# Minibinder variants against sugar phosphatase YidA

The target is the bacterial sugar phosphatase YidA.

Target sequence: MLMVKLVAVDIDGTLLTSARVISPATRAAIRDVLDRGVRVVLVTGRSFPHARPFAEELGLTTPLILHNGALMKDVAGRIFAAYRLPSETTRELIRRARAHRMGLVCFDDRDGEDHAVIEPIAPENEQLLRYVSQWRHPPEVVPDLLRYADHAVLALTTVDRWARARRFAEVIGEEFRGRVRVWRTEYPQRDMALLDFVSPECSKARALDHLARRWGIAPSEIMVVGDNRNDAEMFAYAGLGVVMGNAEEELKALGDYVTGTNDEDGLAQALRRFVLGEAPA

Starting binder sequence: MYFDDDFDPYEFIDDEEYLKLFSAFFHGQFDIRSNPGLSDEEKEEALDELSEEHEEKVIEFYEKKKAN

Modelled complex:
């Protein structure tokens, strides 16, 4: 009998519907799981300001795993752990981005405050402008990222046309092998790709293991639910890997169970089946 | 900050006027922060004013698009 003591949940494509809301069924299932004394941890590529509202909406008190494992922060904003890019590596990345005429967002956490920092966005970087223009809290503009990056930073992000971003990802993956992990999110139909550059020492699974060890929870007592290839390490780590129905077929083969899609309340279905012990509806 | 929960910010992501509002905001921040004639306190004040003006322009943009 599987005894789940901790559930790790991705936000986009898992917790959220395609409309980017938490459905009533999902909210109710998470409430019932919490009432059973089972911990729920959000595990996301999002930054703290963009993830925190969901943790608050659900009444979660567990730390959030942010930036694909690069940052763990409680709901009050206190840092539990962070895996930063050294200043030297960050500056090298900035120089390479400039050589390729790529714009960057620098994510940082200073004095307990989250920062997203940019230089002015050049006309050839339209996709980056579109990316940051949708933010609730716009980034801070600094005169020179090389001067700004005189310290270790949390992450760097670029958004560009799909082909340019893909080429840049290849250059960075080769030149910075072992020093930078590159996460790619591609939208070829929109001629766009997003690249995240983080410490190679972090991952969602490693961050989850860090929290589980603090709570004395074994991997066999952990259920993870996700929809993306960046969740694959968690599926290998946890005792129960649940893959969302909206995931690619290759990912479904890596999990133990395939639930419904995010628009079919697949997370709620999995929680009721495996944590709450209910028969499938 | 942009304030109407029923509003989809992605609706206007390709809108040239919308993008110009944000480009102007970012360049305005650069101009203020790079100005050697301003003290740190004066820069903070100017950035606060710029942010308020930007927020008003974004709200006005949304109201115009809702009316159409």
């Amino acid at each position: 009998m599987l005894m789940v003591k901790l559930v790790a949940v991705d936000i986009d494509g898992t917790l959220l519907t395609s409309a980017r809301v938490i459905s009533p069924a999902t909210r109710a299932a998470i409430r019932d799981v919490l009432d059973r004394g089972v911990r729920v941890v959000l595990v996301t590529g999002r930054s703290f300001p963009h993830a925190r509202p969901f943790a608050e909406e659900l009444g979660l008190t567990t730390p959030l795993i942010l930036h694909n494992g690069a940052l763990m922060k409680d709901v009050a904003g206190r840092i539990f752990a962070a895996y930063r890019l050294p200043s030297e590596t960050t500056r090298e990345l900035i120089r390479r981005a400039r050589a390729h005429r790529m714009g960057l967002v620098c994510f940082d956490d200073r004095d307990g405050e989250d920062h997203a920092v940019i230089e002015p966005i050049a006309p050839e970087n339209e996709q980056l402008l579109r990316y940051v223009s949708q933010w609730r809290h716009p980034p801070e503009v600094v005169p020179d990222l090389l001067r700004y990056a005189d310290h270790a930073v949390l992450a760097l992000t670029t958004v560009d046309r799909w082909a340019r971003a893909r080429r840049f990802a290849e250059v960075i993956g080769e030149e910075f092998r072992g020093r930078v992990r590159v996460w790619r999110t591609e939208y070829p139909q929109r001629d766009m790709a997003l690249l995240d550059f983080v410490s190679p020492e972090c991952s969602k699974a490693r961050a989850l293991d860090h929290l589980a060890r603090r709570w004395g929870i074994a991997p066999s007592e952990i259920m993870v639910v996700g929809d993306n290839r960046n969740d694959a390490e968690m599926f290998a780590y946890a005792g129960l890997g649940v893959v969302m129905g909206n995931a690619e077929e290759e990912l479904k083969a890596l999990g133990d169970y395939v639930t419904g899609t995010n628009d079919e309340d697949g997370l709620a279905q999995a929680l009721r089946r495996f944590v709450l012990g209910e028969a499938p509806a | 900050m942009y304030f109407d929960d029923d509003f989809d910010p992605y609706e206007f992501i390709d809108d040239e006027e919308y993008l110009k509002l944000f480009s102007a905001f970012f360049h305005g921040q650069f101009d203020i922060r790079s100005n050697p004639g301003l003290s740190d306190e004066e820069k903070e004040e100017a950035l606060d004013e710029l942010s308020e003006e930007h927020e008003e322009k974004v709200i006005e943009f949304y109201e115009k698009k809702k009316a159409n």

All structures and binding outcomes here are computed predictions, not measurements.

## Trial 1

The edit is I to Q at position 13, a binder loop site resting against target R130. It is predicted to be tolerated, and the starting design remains the baseline. The glutamine hydrogen bonds to target Q134 and R190, but binder Y10 loses its hydrogen bond to Q134, so the effects may cancel.

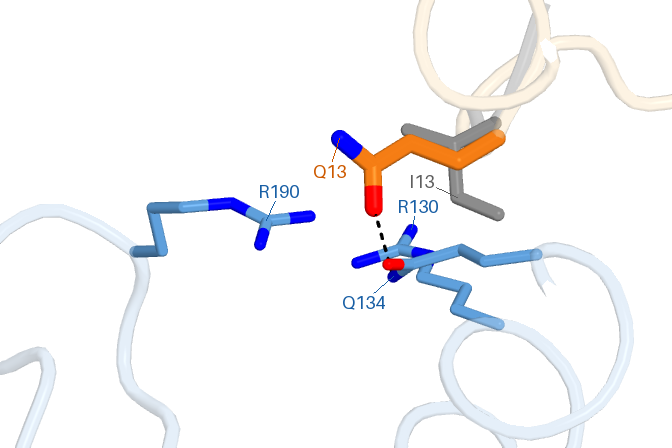
I to Q at position 13 near target R130, Q134 and R190, with the old side chain gray, the new one orange and target residues blue. Each close-up shows one of several predicted models, with close polar atoms joined by dashes; a bond that most other predictions lack is treated as absent in the text.

## Trial 2

In the binder's first helix, F to L at position 26 replaces a ring touching target I118, I121, L129, V132, P139 and V141. This is predicted to be strongly advantageous and becomes the baseline. Leucine keeps I118, I121 and V141, while binder F22 gains target L129 and binder F7 and P9 reach target R136. A smaller hydrophobic side chain may let the surrounding interface settle more closely.

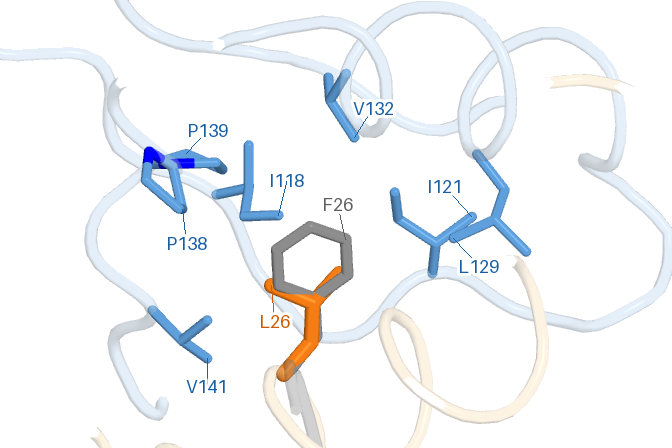
F to L at position 26 among target I118, I121, L129, V132, P139 and V141.

## Trial 3

F to Y at position 30 adds a hydroxyl to a helix ring lying against target P120 and P143. The edit is predicted to be neutral and is not kept. Tyrosine meets the same prolines, suggesting that the hydroxyl adds little.

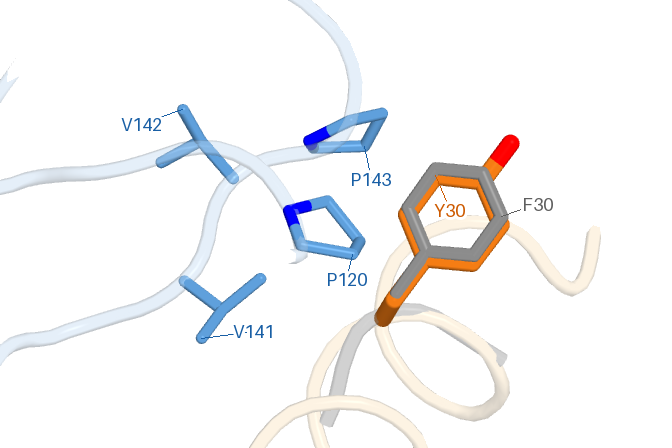
F to Y at position 30 beside target P120, V141, V142 and P143.

## Trial 4

The first helix receives Q to K at position 29, F to V at position 30 and S to W at position 34. The glutamine hydrogen bonds to the target V141 backbone, the phenylalanine touches target P120 and P143, and the serine grazes P143. Together the edits are predicted to be severely damaging, so the baseline stands.

The binder shifts. Valine and tryptophan both contact target V142 and P143, but lysine only brushes V141, and binder F7 and P9 lose contacts with target R136. Losing the glutamine's hydrogen bond is a plausible cause, though no edit is isolated.

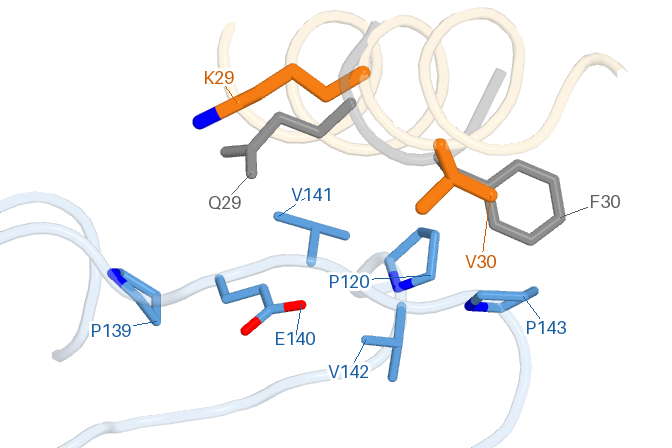
F to V at position 30 and Q to K at position 29, with target P120 and P139 through P143.

## Trial 5

Q to Y at position 29 alone replaces the glutamine bonded to the target V141 backbone. Predicted to be severely damaging, it is dropped. The binder docks differently, with tyrosine against target S133. The bulky ring probably cannot reproduce the amide's hydrogen bond, which may hold the helix in register.

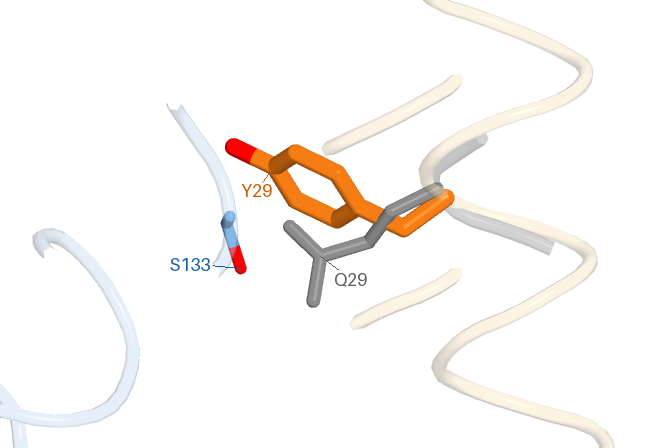
Q to Y at position 29 near target S133, with the old binder superimposed on the new pose.

## Trial 6

This trial combines F to T at position 22, H to W at position 27 and F to Y at position 30. In the baseline, binder F22 touches target L129, V132, S133 and P138, while binder H27 and F30 share target P120, with F30 also on P143. The combination is predicted to be advantageous, and all three edits enter the baseline.

Threonine keeps L129 and S133 and adds a hydrogen bond to S133, while both new rings retain their predecessors' proline contacts. Tyrosine alone is neutral in trial 3, which points toward the other edits or a joint effect.

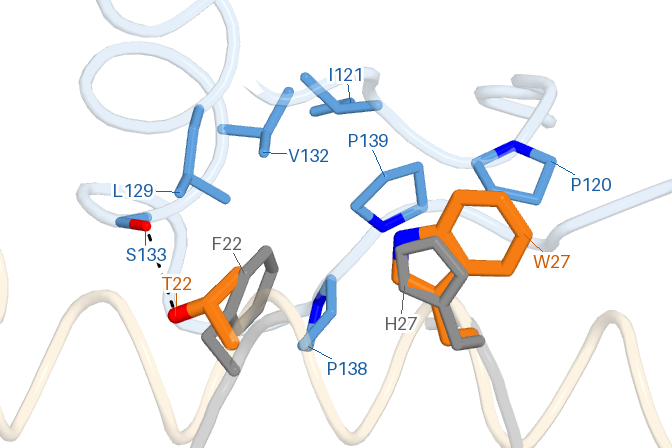
F to T at position 22 and H to W at position 27, near target P120, L129, V132, S133 and P138.

## Trial 7

The edits are Y to L at position 10, Y to I at position 30 and S to F at position 34. Binder Y10 leans on target R20 and Q134, binder Y30 covers target P120 and P143, and the serine skims P143. The set is predicted to be severely damaging and is discarded. The binder cannot be placed reliably, so there are no new contacts to interpret. Removing the tyrosine rings or adding bulk at position 34 could each contribute.

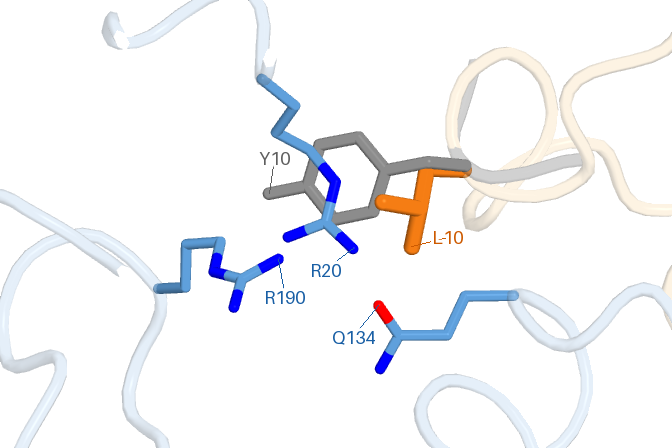
Y to L at position 10 near target R20, Q134 and R190, with the variant superimposed on the earlier pose.

## Trial 8

Y to F at position 10 removes the hydroxyl from the loop ring touching target R20 and Q134. The change is predicted to be tolerated, leaving the baseline as it is. Phenylalanine keeps both contacts, and binder D14 gains a salt bridge to target R190. The hydroxyl appears dispensable.

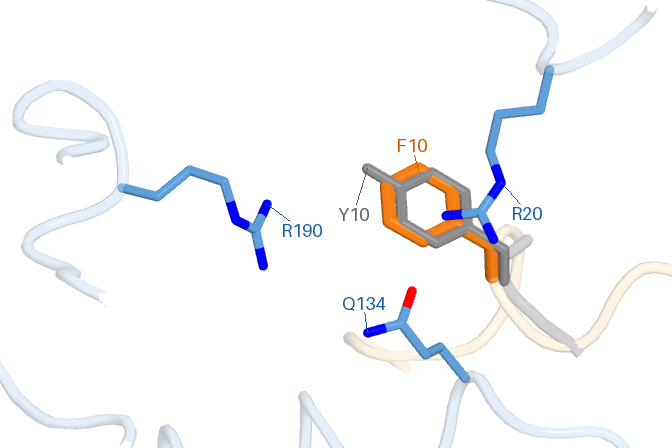
Y to F at position 10 beside target R20, Q134 and R190.

## Trial 9

W to N at position 27 exchanges the large ring on target P120 for a small amide. This is predicted to be neutral, and tryptophan stays. Asparagine hardly reaches P120, while binder D14 pairs with target R190. Extensive packing at position 27 seems unnecessary.

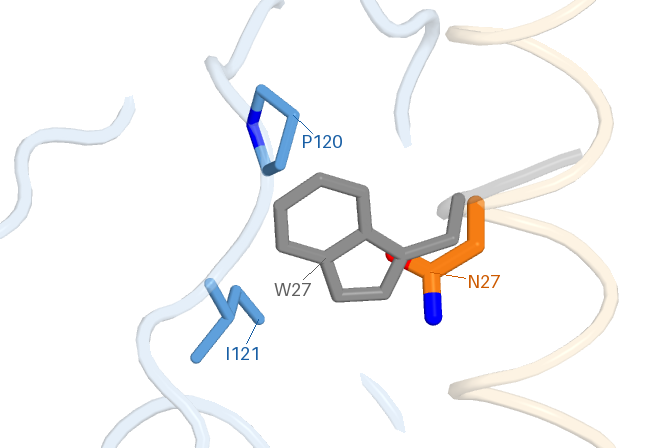
W to N at position 27 near target P120 and I121.

## Trial 10

D to W at position 14 replaces a loop aspartate that forms a salt bridge with target R130. The swap is predicted to be tolerated but is not carried forward. Tryptophan and binder I13 both lie against R130, and this packing may compensate for the lost charge pair.

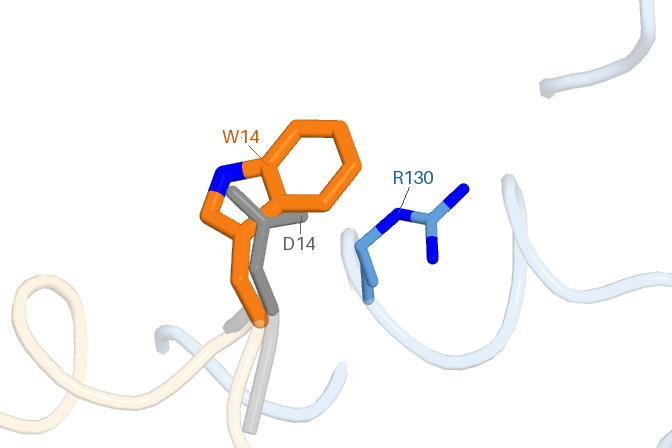
D to W at position 14 beside target R130.

## Trial 11

Here P to L at position 9 accompanies Q to R at position 29 and S to A at position 51. The loop proline touches target Q134, W135 and R136, and the glutamine bonds to the backbone of target P139 and V141. The serine, in the second helix, has no lasting target contact. The result is predicted to be severely damaging, and the baseline holds.

Arginine still touches V141 but makes neither hydrogen bond. Leucine and alanine do not consistently engage the target, and binder F7 loses its backbone bond to R136. The outcome fits a need for glutamine at position 29, although losing the rigid proline may matter too.

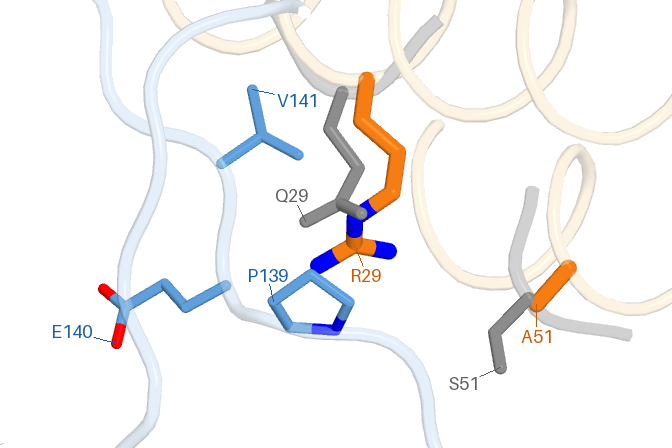
Q to R at position 29 and S to A at position 51, with target P139, E140 and V141.

## Trial 12

T to I at position 22 replaces the threonine that touches target L129 and hydrogen bonds to target S133. The edit is predicted to be neutral, so threonine remains. Isoleucine contacts both residues without the hydrogen bond, suggesting that a compact branched side chain is enough.

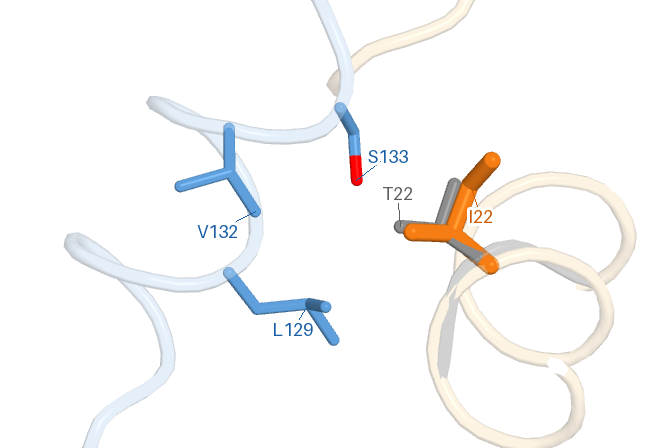
T to I at position 22 near target L129, V132 and S133.

## Trial 13

Near the binder's N terminus, F to L at position 3 alters a residue in glancing contact with target R136. It is predicted to be tolerated, with no change of baseline. Leucine is equally peripheral, which probably explains the indifference.

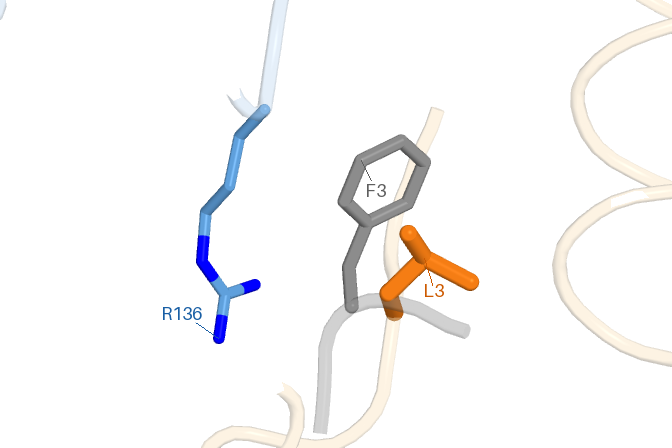
F to L at position 3 beside target R136.

## Trial 14

D to H at position 4 changes a loop residue whose backbone hydrogen bonds to target R136. This edit is predicted to be neutral and is not retained. Histidine makes only faint contact with R136, so that particular bond seems to contribute little.

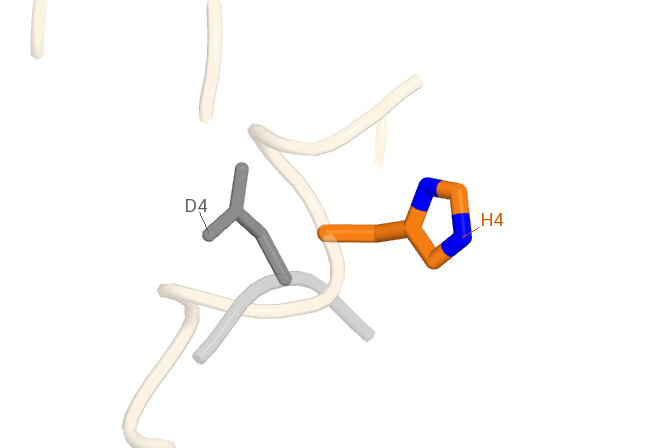
D to H at position 4, with no target residue near enough to draw.

## Trial 15

D to F at position 5 replaces a loop aspartate that only grazes target R136. It is predicted to be advantageous and joins the baseline. The backbones of binder F5 and F3 now hydrogen bond to R136, binder Y2 rests against it, and binder M1 meets target P138. The contacts show no direct role for the new ring, which may instead favor a loop shape that presents the backbone to R136.

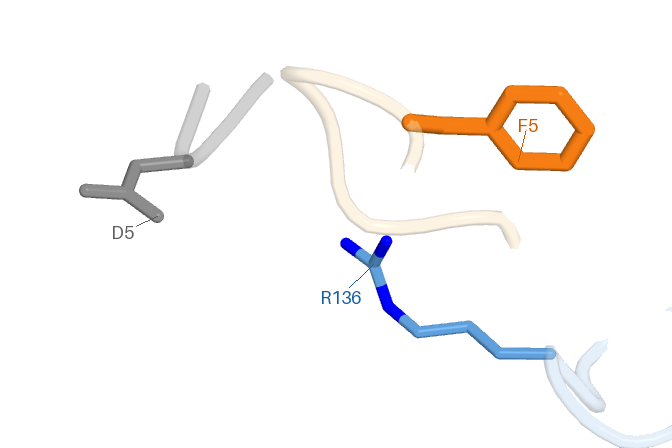
D to F at position 5 near target R136, with the old binder superimposed on the new pose.

## Overall best design

The trial 15 variant ranks highest. It carries L26, T22, W27, Y30 and F5, which together are predicted to be strongly advantageous over the start.

Final binder sequence: MYFDFDFDPYEFIDDEEYLKLTSAFLWGQYDIRSNPGLSDEEKEEALDELSEEHEEKVIEFYEKKKAN

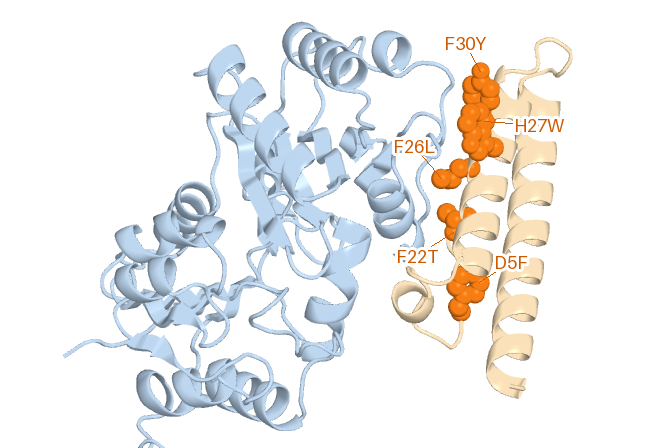
The final complex, with the target pale blue, the binder pale orange and side chains that differ from the start as orange spheres.

## What the target wants from a binder

The predictions favor a helix with leucine rather than phenylalanine at position 26, facing target I118, I121 and V141, and glutamine at position 29, bonding to the backbone of target P139 and V141. Binder R33 adds a salt bridge to target E140, though its importance is untested. Position 22 accepts threonine or isoleucine, position 30 takes phenylalanine or tyrosine against the target's prolines, and position 27 need not be large.

In the binder's N-terminal loop, the favored arrangement has phenylalanine at position 5, backbone hydrogen bonds to target R136, proline at position 9 and an aromatic ring at position 10. Positions 3, 4, 13 and 14 tolerate the substitutions tried.

The predictions argue most clearly against replacing binder Q29. Large aromatics at position 34, branched aliphatics at position 30 and leucine at position 9 or 10 also warrant caution, though each appears only within a damaging combination.